Researcher: The target is the cell wall assembly/cell proliferation coordinating protein, a KNR4-like protein from Ruminococcus.

Target sequence: MDIIDAIRKKYGGNIKLCSPLDDERYEQAKKIMPEELAELLRISNGILETMPHPKTGEIMDIYYIVDPFDDILSETERYHEVHGGEGVAFAGNGAGDSYVLKPDGRIFLMDYIDNDEEFCAESLSAFFE

Starting minibinder: GRFKLLIKRNASDPEIDYRLRIALKKLLRAAKNGASEEELERIIDEIREEFGENVLIFIRERP

Computed backbone of the complex, before any changes:
Amino acid sequence: MDIIDAIRKKYGGNIKLCSPLDDERYEQAKKIMPEELAELLRISNGILETMPHPKTGEIMDIYYIVDPFDDILSETERYHEVHGGEGVAFAGNGAGDSYVLKPDGRIFLMDYIDNDEEFCAESLSAFFE
Amino acid sequence: GRFKLLIKRNASDPEIDYRLRIALKKLLRAAKNGASEEELERIIDEIREEFGENVLIFIRERP
């Protein structure tokens, strides 16, 4: 199962894809993040979680399951300023925390209020299982 | 967790957003610790009362 199919299955089809990351920005992405995340952005530069409105049924964009590249850059800068460690902040949870992909491929959830991290997944692929 | 929370913050005032994030942390911890749907809905209602349009919160049972 490819990564997009896995994400779609995990979220019950409640996702929206975005335009692919262009070649120039893909080369930039490879310099700052693990290849698997850069490749995901090359397929879709950001992935939104959606939900039908409970009362109207209108599809709503809730938040990015995977942030677009520019947001990853700014969120990663914030992560480094607060935490000081290595990693790429590639997604949020809607509550102000960041999911951070470490150079070894593991994913942690960064709590900026307590300046604390919690292990989340062994890899990007496990994160979407 | 049995329940997934879908949260969208819309607070431009940093002080309000900070207080909202603290309230959301309580909610997320309750969900992680296995709180019932009724308990989660009660916490969600309290957050909606305090923060109004500055937050959208939805609860969904994990597939």

Modeller: All structures and binding outcomes here are computed, not measured.

Researcher: Does the binder variant I7S+L24F retain, exceed or fall short of the starting design's binding?

Modeller: It is predicted to fall short. The binder's I7 rests against target G94, a contact serine loses, while F24 reaches G94 as well as the target's A95. The pose shifts, and binder K8 and R9 lose their hydrogen bonds to the backbone of target D61 and G94. Either substitution could be responsible. The starting sequence remains the working design.

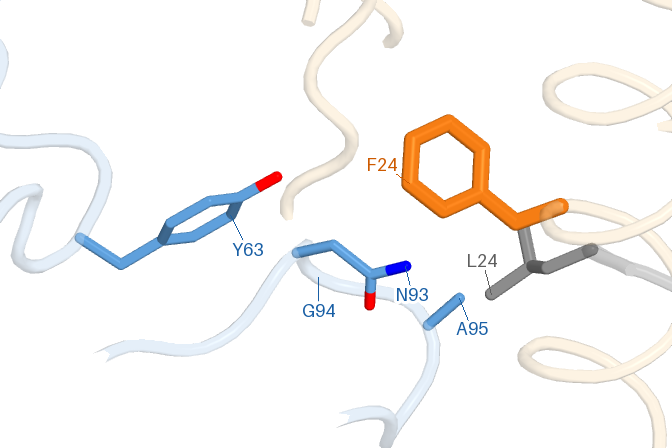
L24F near target Y63, N93, G94 and A95, with the old side chain gray, the new one orange and target residues blue. Only one of the repeated predictions is pictured each time, with dashes for its possible hydrogen bonds; some don't hold up in repeat predictions, and the text doesn't count them.

Researcher: Does L24I+K25G affect how the binder binds?

Modeller: It seems to: predicted binding weakens sharply, with no reliable pose. In the working design's first helix, L24 touches target A95 and K25 forms salt bridges with target D111 and D114. Glycine cannot supply that charge, and both replacements suit a helix less well, which may compound the loss.

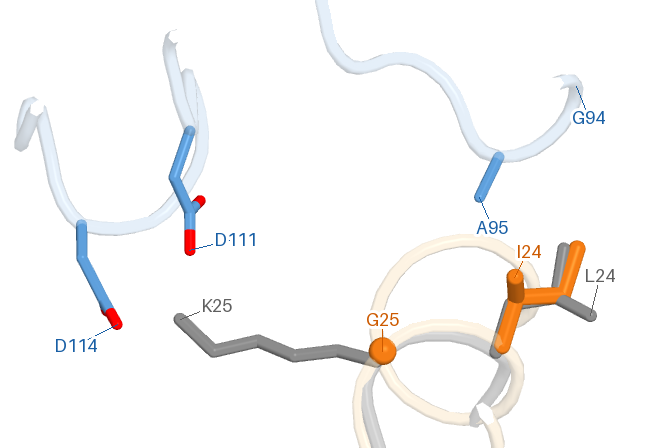
L24I+K25G laid onto the earlier pose, near target G94, A95, D111 and D114.

Researcher: How would you characterise the effect of G1S+Y18H?

Modeller: Favourable: predicted binding improves, and this becomes the working design. The binder's first residue has no lasting target contact either way, and Y18 only grazes target I113, which H18 no longer does. The contacts don't explain the gain.

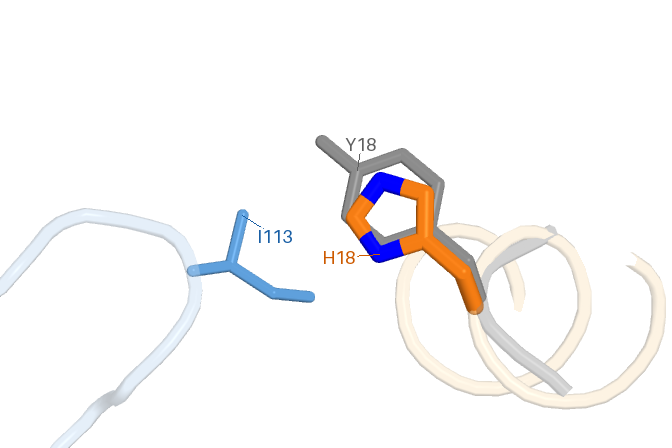
Y18H beside target I113.

Researcher: Does K4W+I7S+K25H improve or worsen binding?

Modeller: It worsens it greatly in the prediction, leaving no dependable placement. Binder K4 pairs with target E49, I7 meets target G94, and K25 pairs with target D111 and D114. Tryptophan is uncharged and histidine mostly so, so lost salt bridges are a plausible cause, though I7S may contribute.

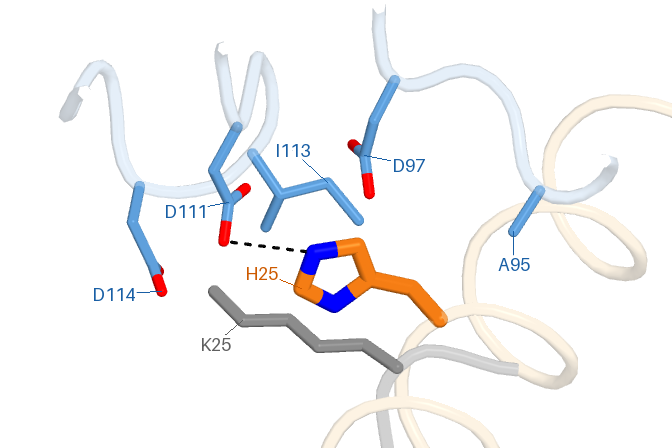
K25H among target A95, D97, D111, I113 and D114.

Researcher: In the model, does R21H+E37R tighten or loosen the complex?

Modeller: Neither; predicted binding is about the same. Binder R21 touches target I113 but sits near the like charge of target R78. H21 avoids that, keeps I113, reaches target A95 and G96, and hydrogen-bonds to target D97. Position 37, in the second helix, has no steady contact before or after. The extra contacts bring no net gain, and the pair is not kept.

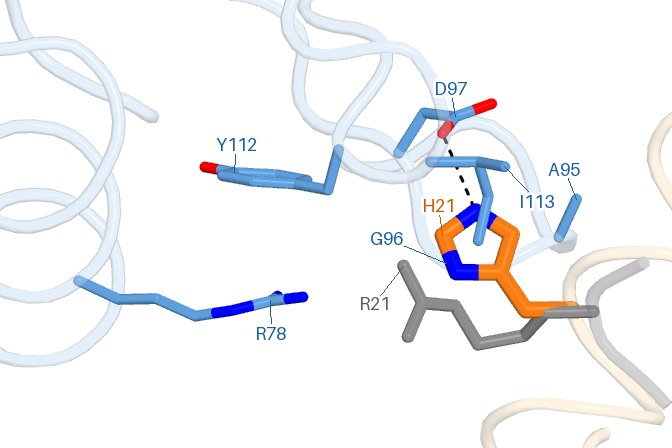
R21H among target R78, A95, G96, D97 and I113.

Researcher: How does I7L+R21F compare with the working design?

Modeller: It falls far short, by prediction, and the binder cannot be placed with confidence. Leucine lacks the branching near the backbone that suits I7 to its strand beside target G94. Phenylalanine removes the binder's charge near target R78, but is bulky and cannot hydrogen-bond through its side chain. Either could be the problem.

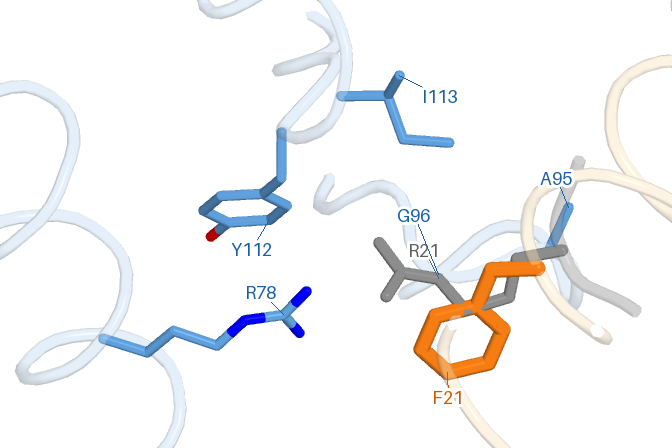
R21F near target R78, A95, G96 and I113.

Researcher: Does K8H+K25R+R60M make a difference?

Modeller: It appears to: modelled binding is much weaker, without a trustworthy pose. Binder K8 hydrogen-bonds to the backbone of target D61, K25 pairs with target D111 and D114, and R60 lies against target M51. Arginine preserves the charge at 25, so that charge alone does not secure the complex, but the culprit is unclear.

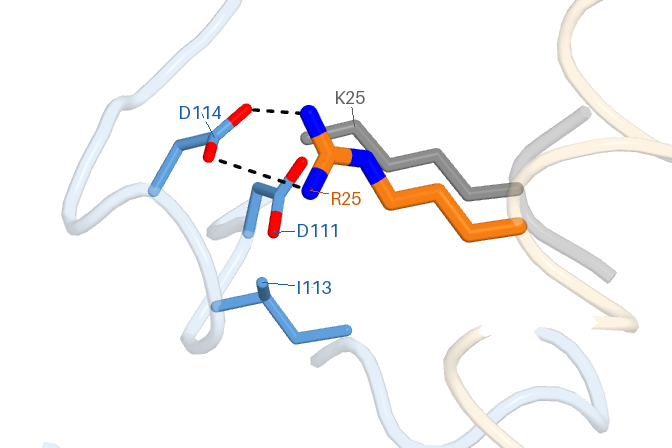
K25R beside target D111, I113 and D114.

Researcher: What is the effect of R21H+L24P+K32E?

Modeller: Strongly unfavourable: predicted binding suffers and no clear pose emerges. R21H was tolerated earlier, so suspicion falls on the others. Proline probably disrupts the binder's helix where L24 meets target A95, and K32E would turn a salt bridge with target E118 into a meeting of like charges.

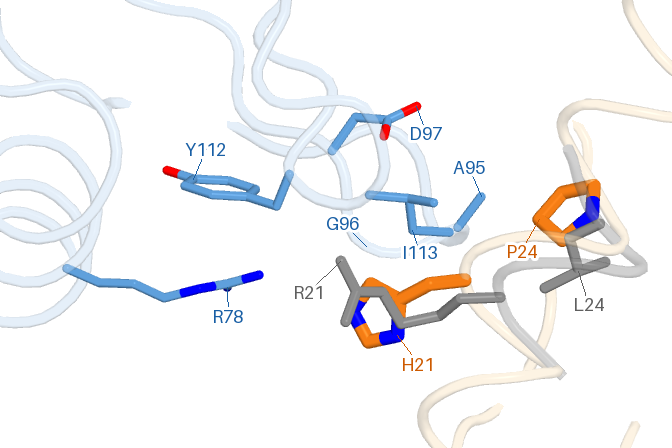
R21H+L24P laid onto the earlier pose, near target R78, A95, G96, D97 and I113.

Researcher: Is binding better or worse with I7P+I22V?

Modeller: Far worse in the model, which finds no convincing arrangement. Binder I22 only brushes target I113, and valine is a modest trim. Proline is the likelier trouble, since it removes a backbone hydrogen-bond donor from the strand where I7 meets target G94.

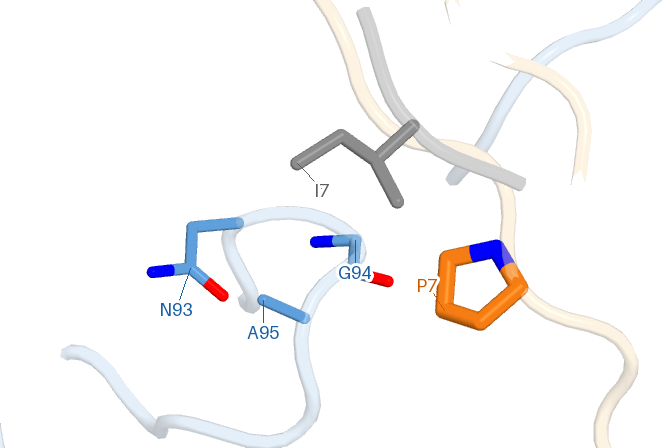
I7P laid onto the earlier pose, near target N93, G94 and A95.

Researcher: Does L6Y+I7T tighten or loosen the modelled complex?

Modeller: It loosens it considerably. Binder L6 lies against target E49 and I62; tyrosine keeps those contacts, adds target M51 and hydrogen-bonds to E49. T7 replaces isoleucine's packing against target G94 with a hydrogen bond to its backbone. Polar groups must shed water to form such bonds, which may offset their value, but the contacts don't explain so large a drop.

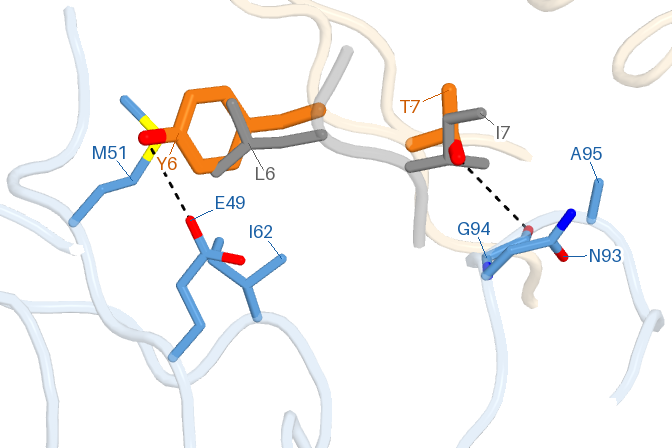
L6Y+I7T beside target E49, M51, I62 and G94.

Researcher: Does I22V+L24A retain the working design's binding?

Modeller: It falls short in the prediction. Binder V22 still skims target I113 and A24 still touches target A95, though alanine offers less nonpolar surface. Binder K25 also trades its salt bridge with target D114 for one with D97. Thinner packing along the helix may be the cost.

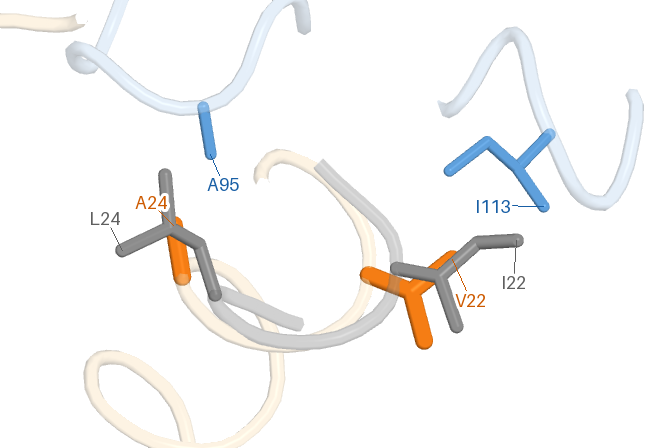
I22V+L24A beside target I113 and A95.

Researcher: Does R21Q+I22V+F58Y affect binding?

Modeller: It doesn't appear to in the model, so the working design stays. Binder Q21 removes the like charge near target R78 and touches target G96 and I113, while V22 settles against I113. Y58 keeps phenylalanine's contacts with target M51, P54 and M60. I22V and the same K25 switch are tolerated here, which points towards L24A in the previous step.

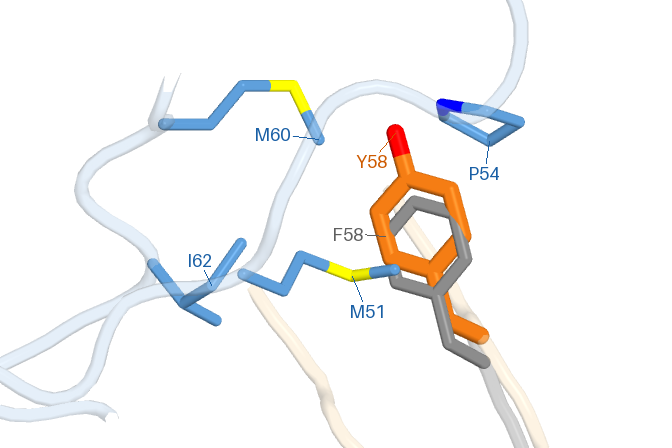
F58Y against target M51, P54, M60 and I62.

Researcher: How would you describe the effect of L6V+R9E?

Modeller: Very unfavourable: predicted binding drops, and the pose is unresolved. Valine shortens the binder side chain that meets target E49 and I62. Binder R9 hydrogen-bonds to the backbone of target G94 and touches A95, and glutamate reverses its charge against a largely acidic surface. Repulsion is plausible, though not isolated.

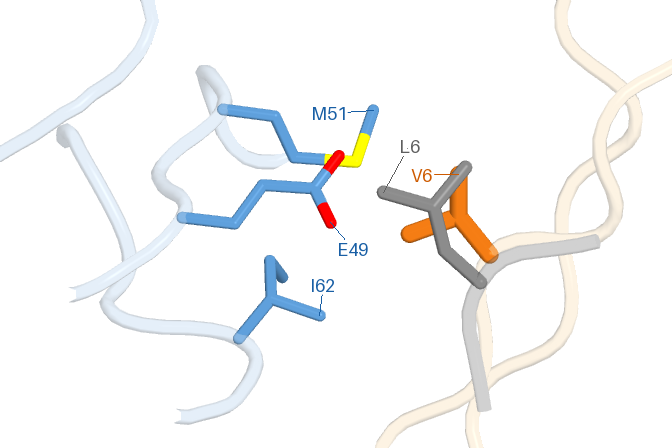
L6V near target E49, M51 and I62.

Researcher: Does R42A+E53D+P63N improve or worsen binding?

Modeller: Neither; the prediction looks neutral, and they are not carried forward. These binder positions, in the second helix and in loops, have no persistent target contact before or after, which fits the result.

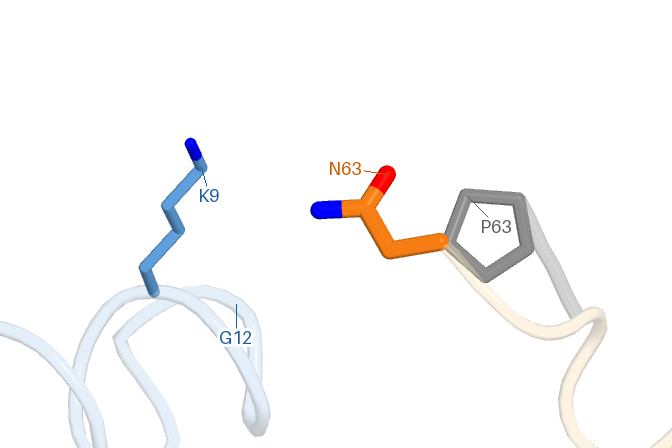
P63N with target K9 and G12.

Researcher: Is the modelled complex tighter or looser with K8L+R21K+F58W?

Modeller: Looser. Binder L8 loses the hydrogen bond to target D61's backbone and only grazes target I62. K21 keeps the like charge near target R78 while losing I113. W58 retains target M51 but loses P54 and M60, suggesting that the larger ring fits poorly. A new salt bridge from binder R29 to target D114 evidently doesn't compensate.

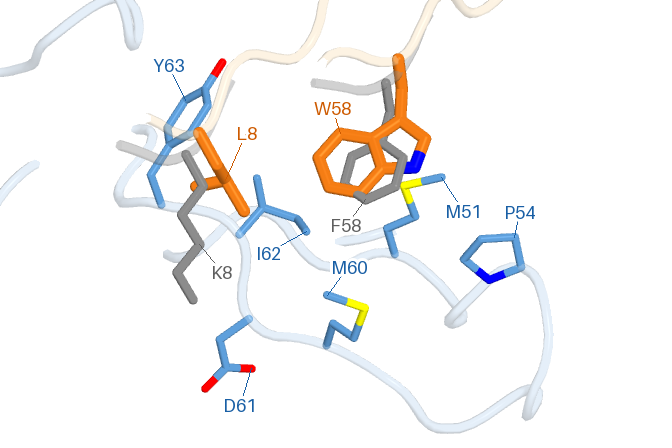
K8L+F58W near target M51, P54, M60, D61 and I62.

Researcher: Does K4H+L6P+R21H retain, exceed or fall short of the working design's binding?

Modeller: It is predicted to exceed it by a wide margin, and becomes the working design. Binder H4 exchanges lysine's salt bridge with target E49 for a hydrogen bond and packing, and also touches target Y11. P6 keeps E49, trades target I62 for M51 and may stiffen its loop. H21 again leaves the like-charge pairing with target R78 behind, nestles against A95, G96, D97 and I113, and hydrogen-bonds to D97. Binder L28 gains target N93, and L56 takes over target M60 from F58. Since R21H with E37R was neutral, the loop substitutions probably matter, alone or together with H21.

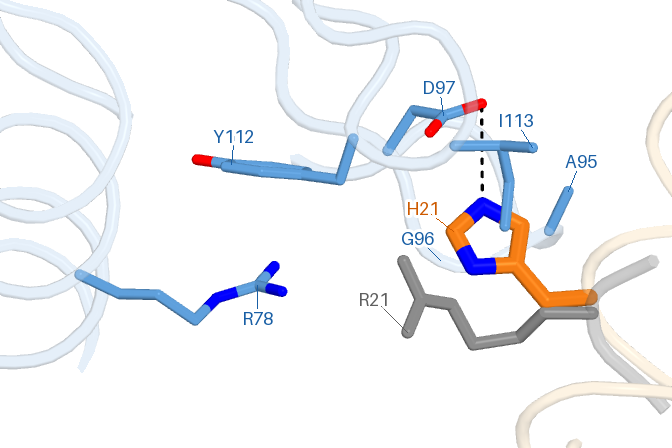
R21H among target R78, A95, G96, D97 and I113.

Researcher: Does F3Y+L56Q change how it binds?

Modeller: It seems to: predicted binding weakens. Binder position 3 has no steady target contact either way, while polar Q56 loses leucine's contact with target M60. Binder P6 also loses target M51, and R60 its hydrogen bond to target Y11's backbone. Although F58 regains M60, losing the nonpolar residue on the second strand is the likelier cause.

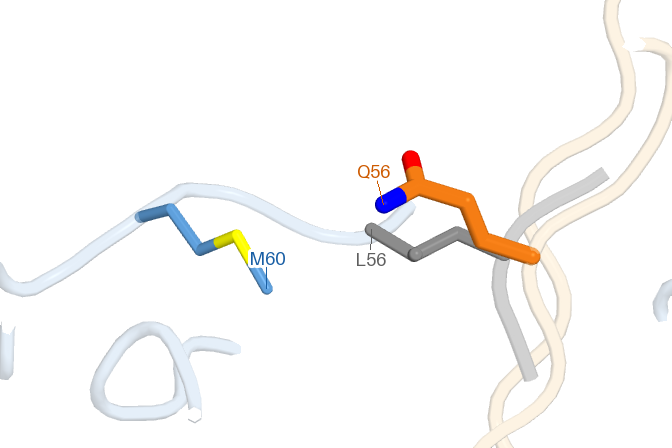
L56Q beside target M60.

Researcher: What effect does R2P+I44A have?

Modeller: A neutral one: predicted binding is essentially unaltered, so the working design stays. Neither binder position holds a target contact, before or after. Binder R60 loses its bonds to target Y11 and E49, suggesting that these are not essential.

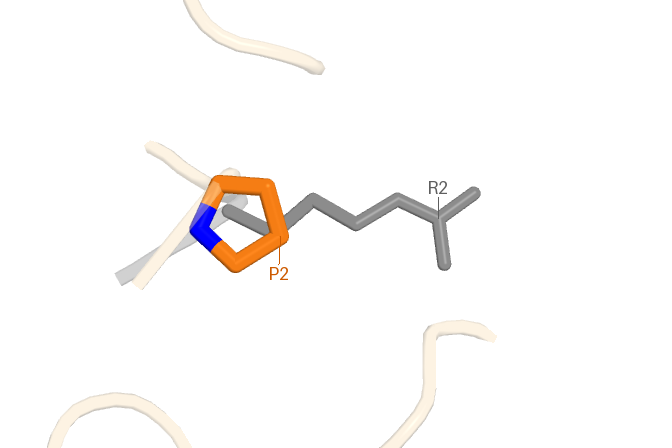
R2P, with no target residue close enough to be drawn.

Researcher: Which design comes out best overall?

Modeller: The one carrying G1S+Y18H and K4H+L6P+R21H. It is predicted to bind far better than the start, with a confidently modelled interface.

Final sequence: SRFHLPIKRNASDPEIDHRLHIALKKLLRAAKNGASEEELERIIDEIREEFGENVLIFIRERP

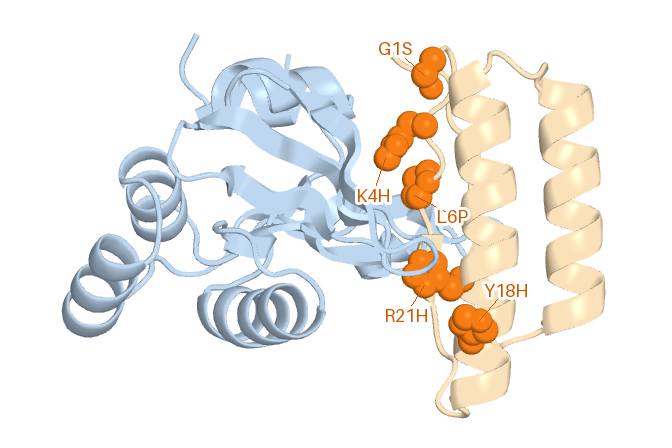
The whole final complex, with the target pale blue, the binder pale orange and side chains that differ from the start as orange spheres.

Researcher: What does this target want from a binder?

Modeller: The predictions favour histidine at binder position 4 with proline at 6, against target Y11, E49 and M51. On the first strand they favour I7 beside target G94, with K8 and R9 hydrogen-bonding to the target backbone at D61 and around G94 and A95. Every variant replacing I7 fares worse, though each also changes something else.

Along the first helix, they favour a compact polar ring, H21, by target D97 and I113, leucines at 24 and 28 against target A95 and N93, and lysines at 25 and 32 facing target D111, D114 and E118. Nonpolar L56 and a phenylalanine-sized ring at 58 cover the patch formed by target M51, P54 and M60.

They disfavour proline in the contacting strand or helix, acidic residues at 9 or 32, shrinking 24 or 25, tryptophan at 58 and a polar residue at 56. These are inferences from combined substitutions, and extra contacts alone do not ensure better predicted binding.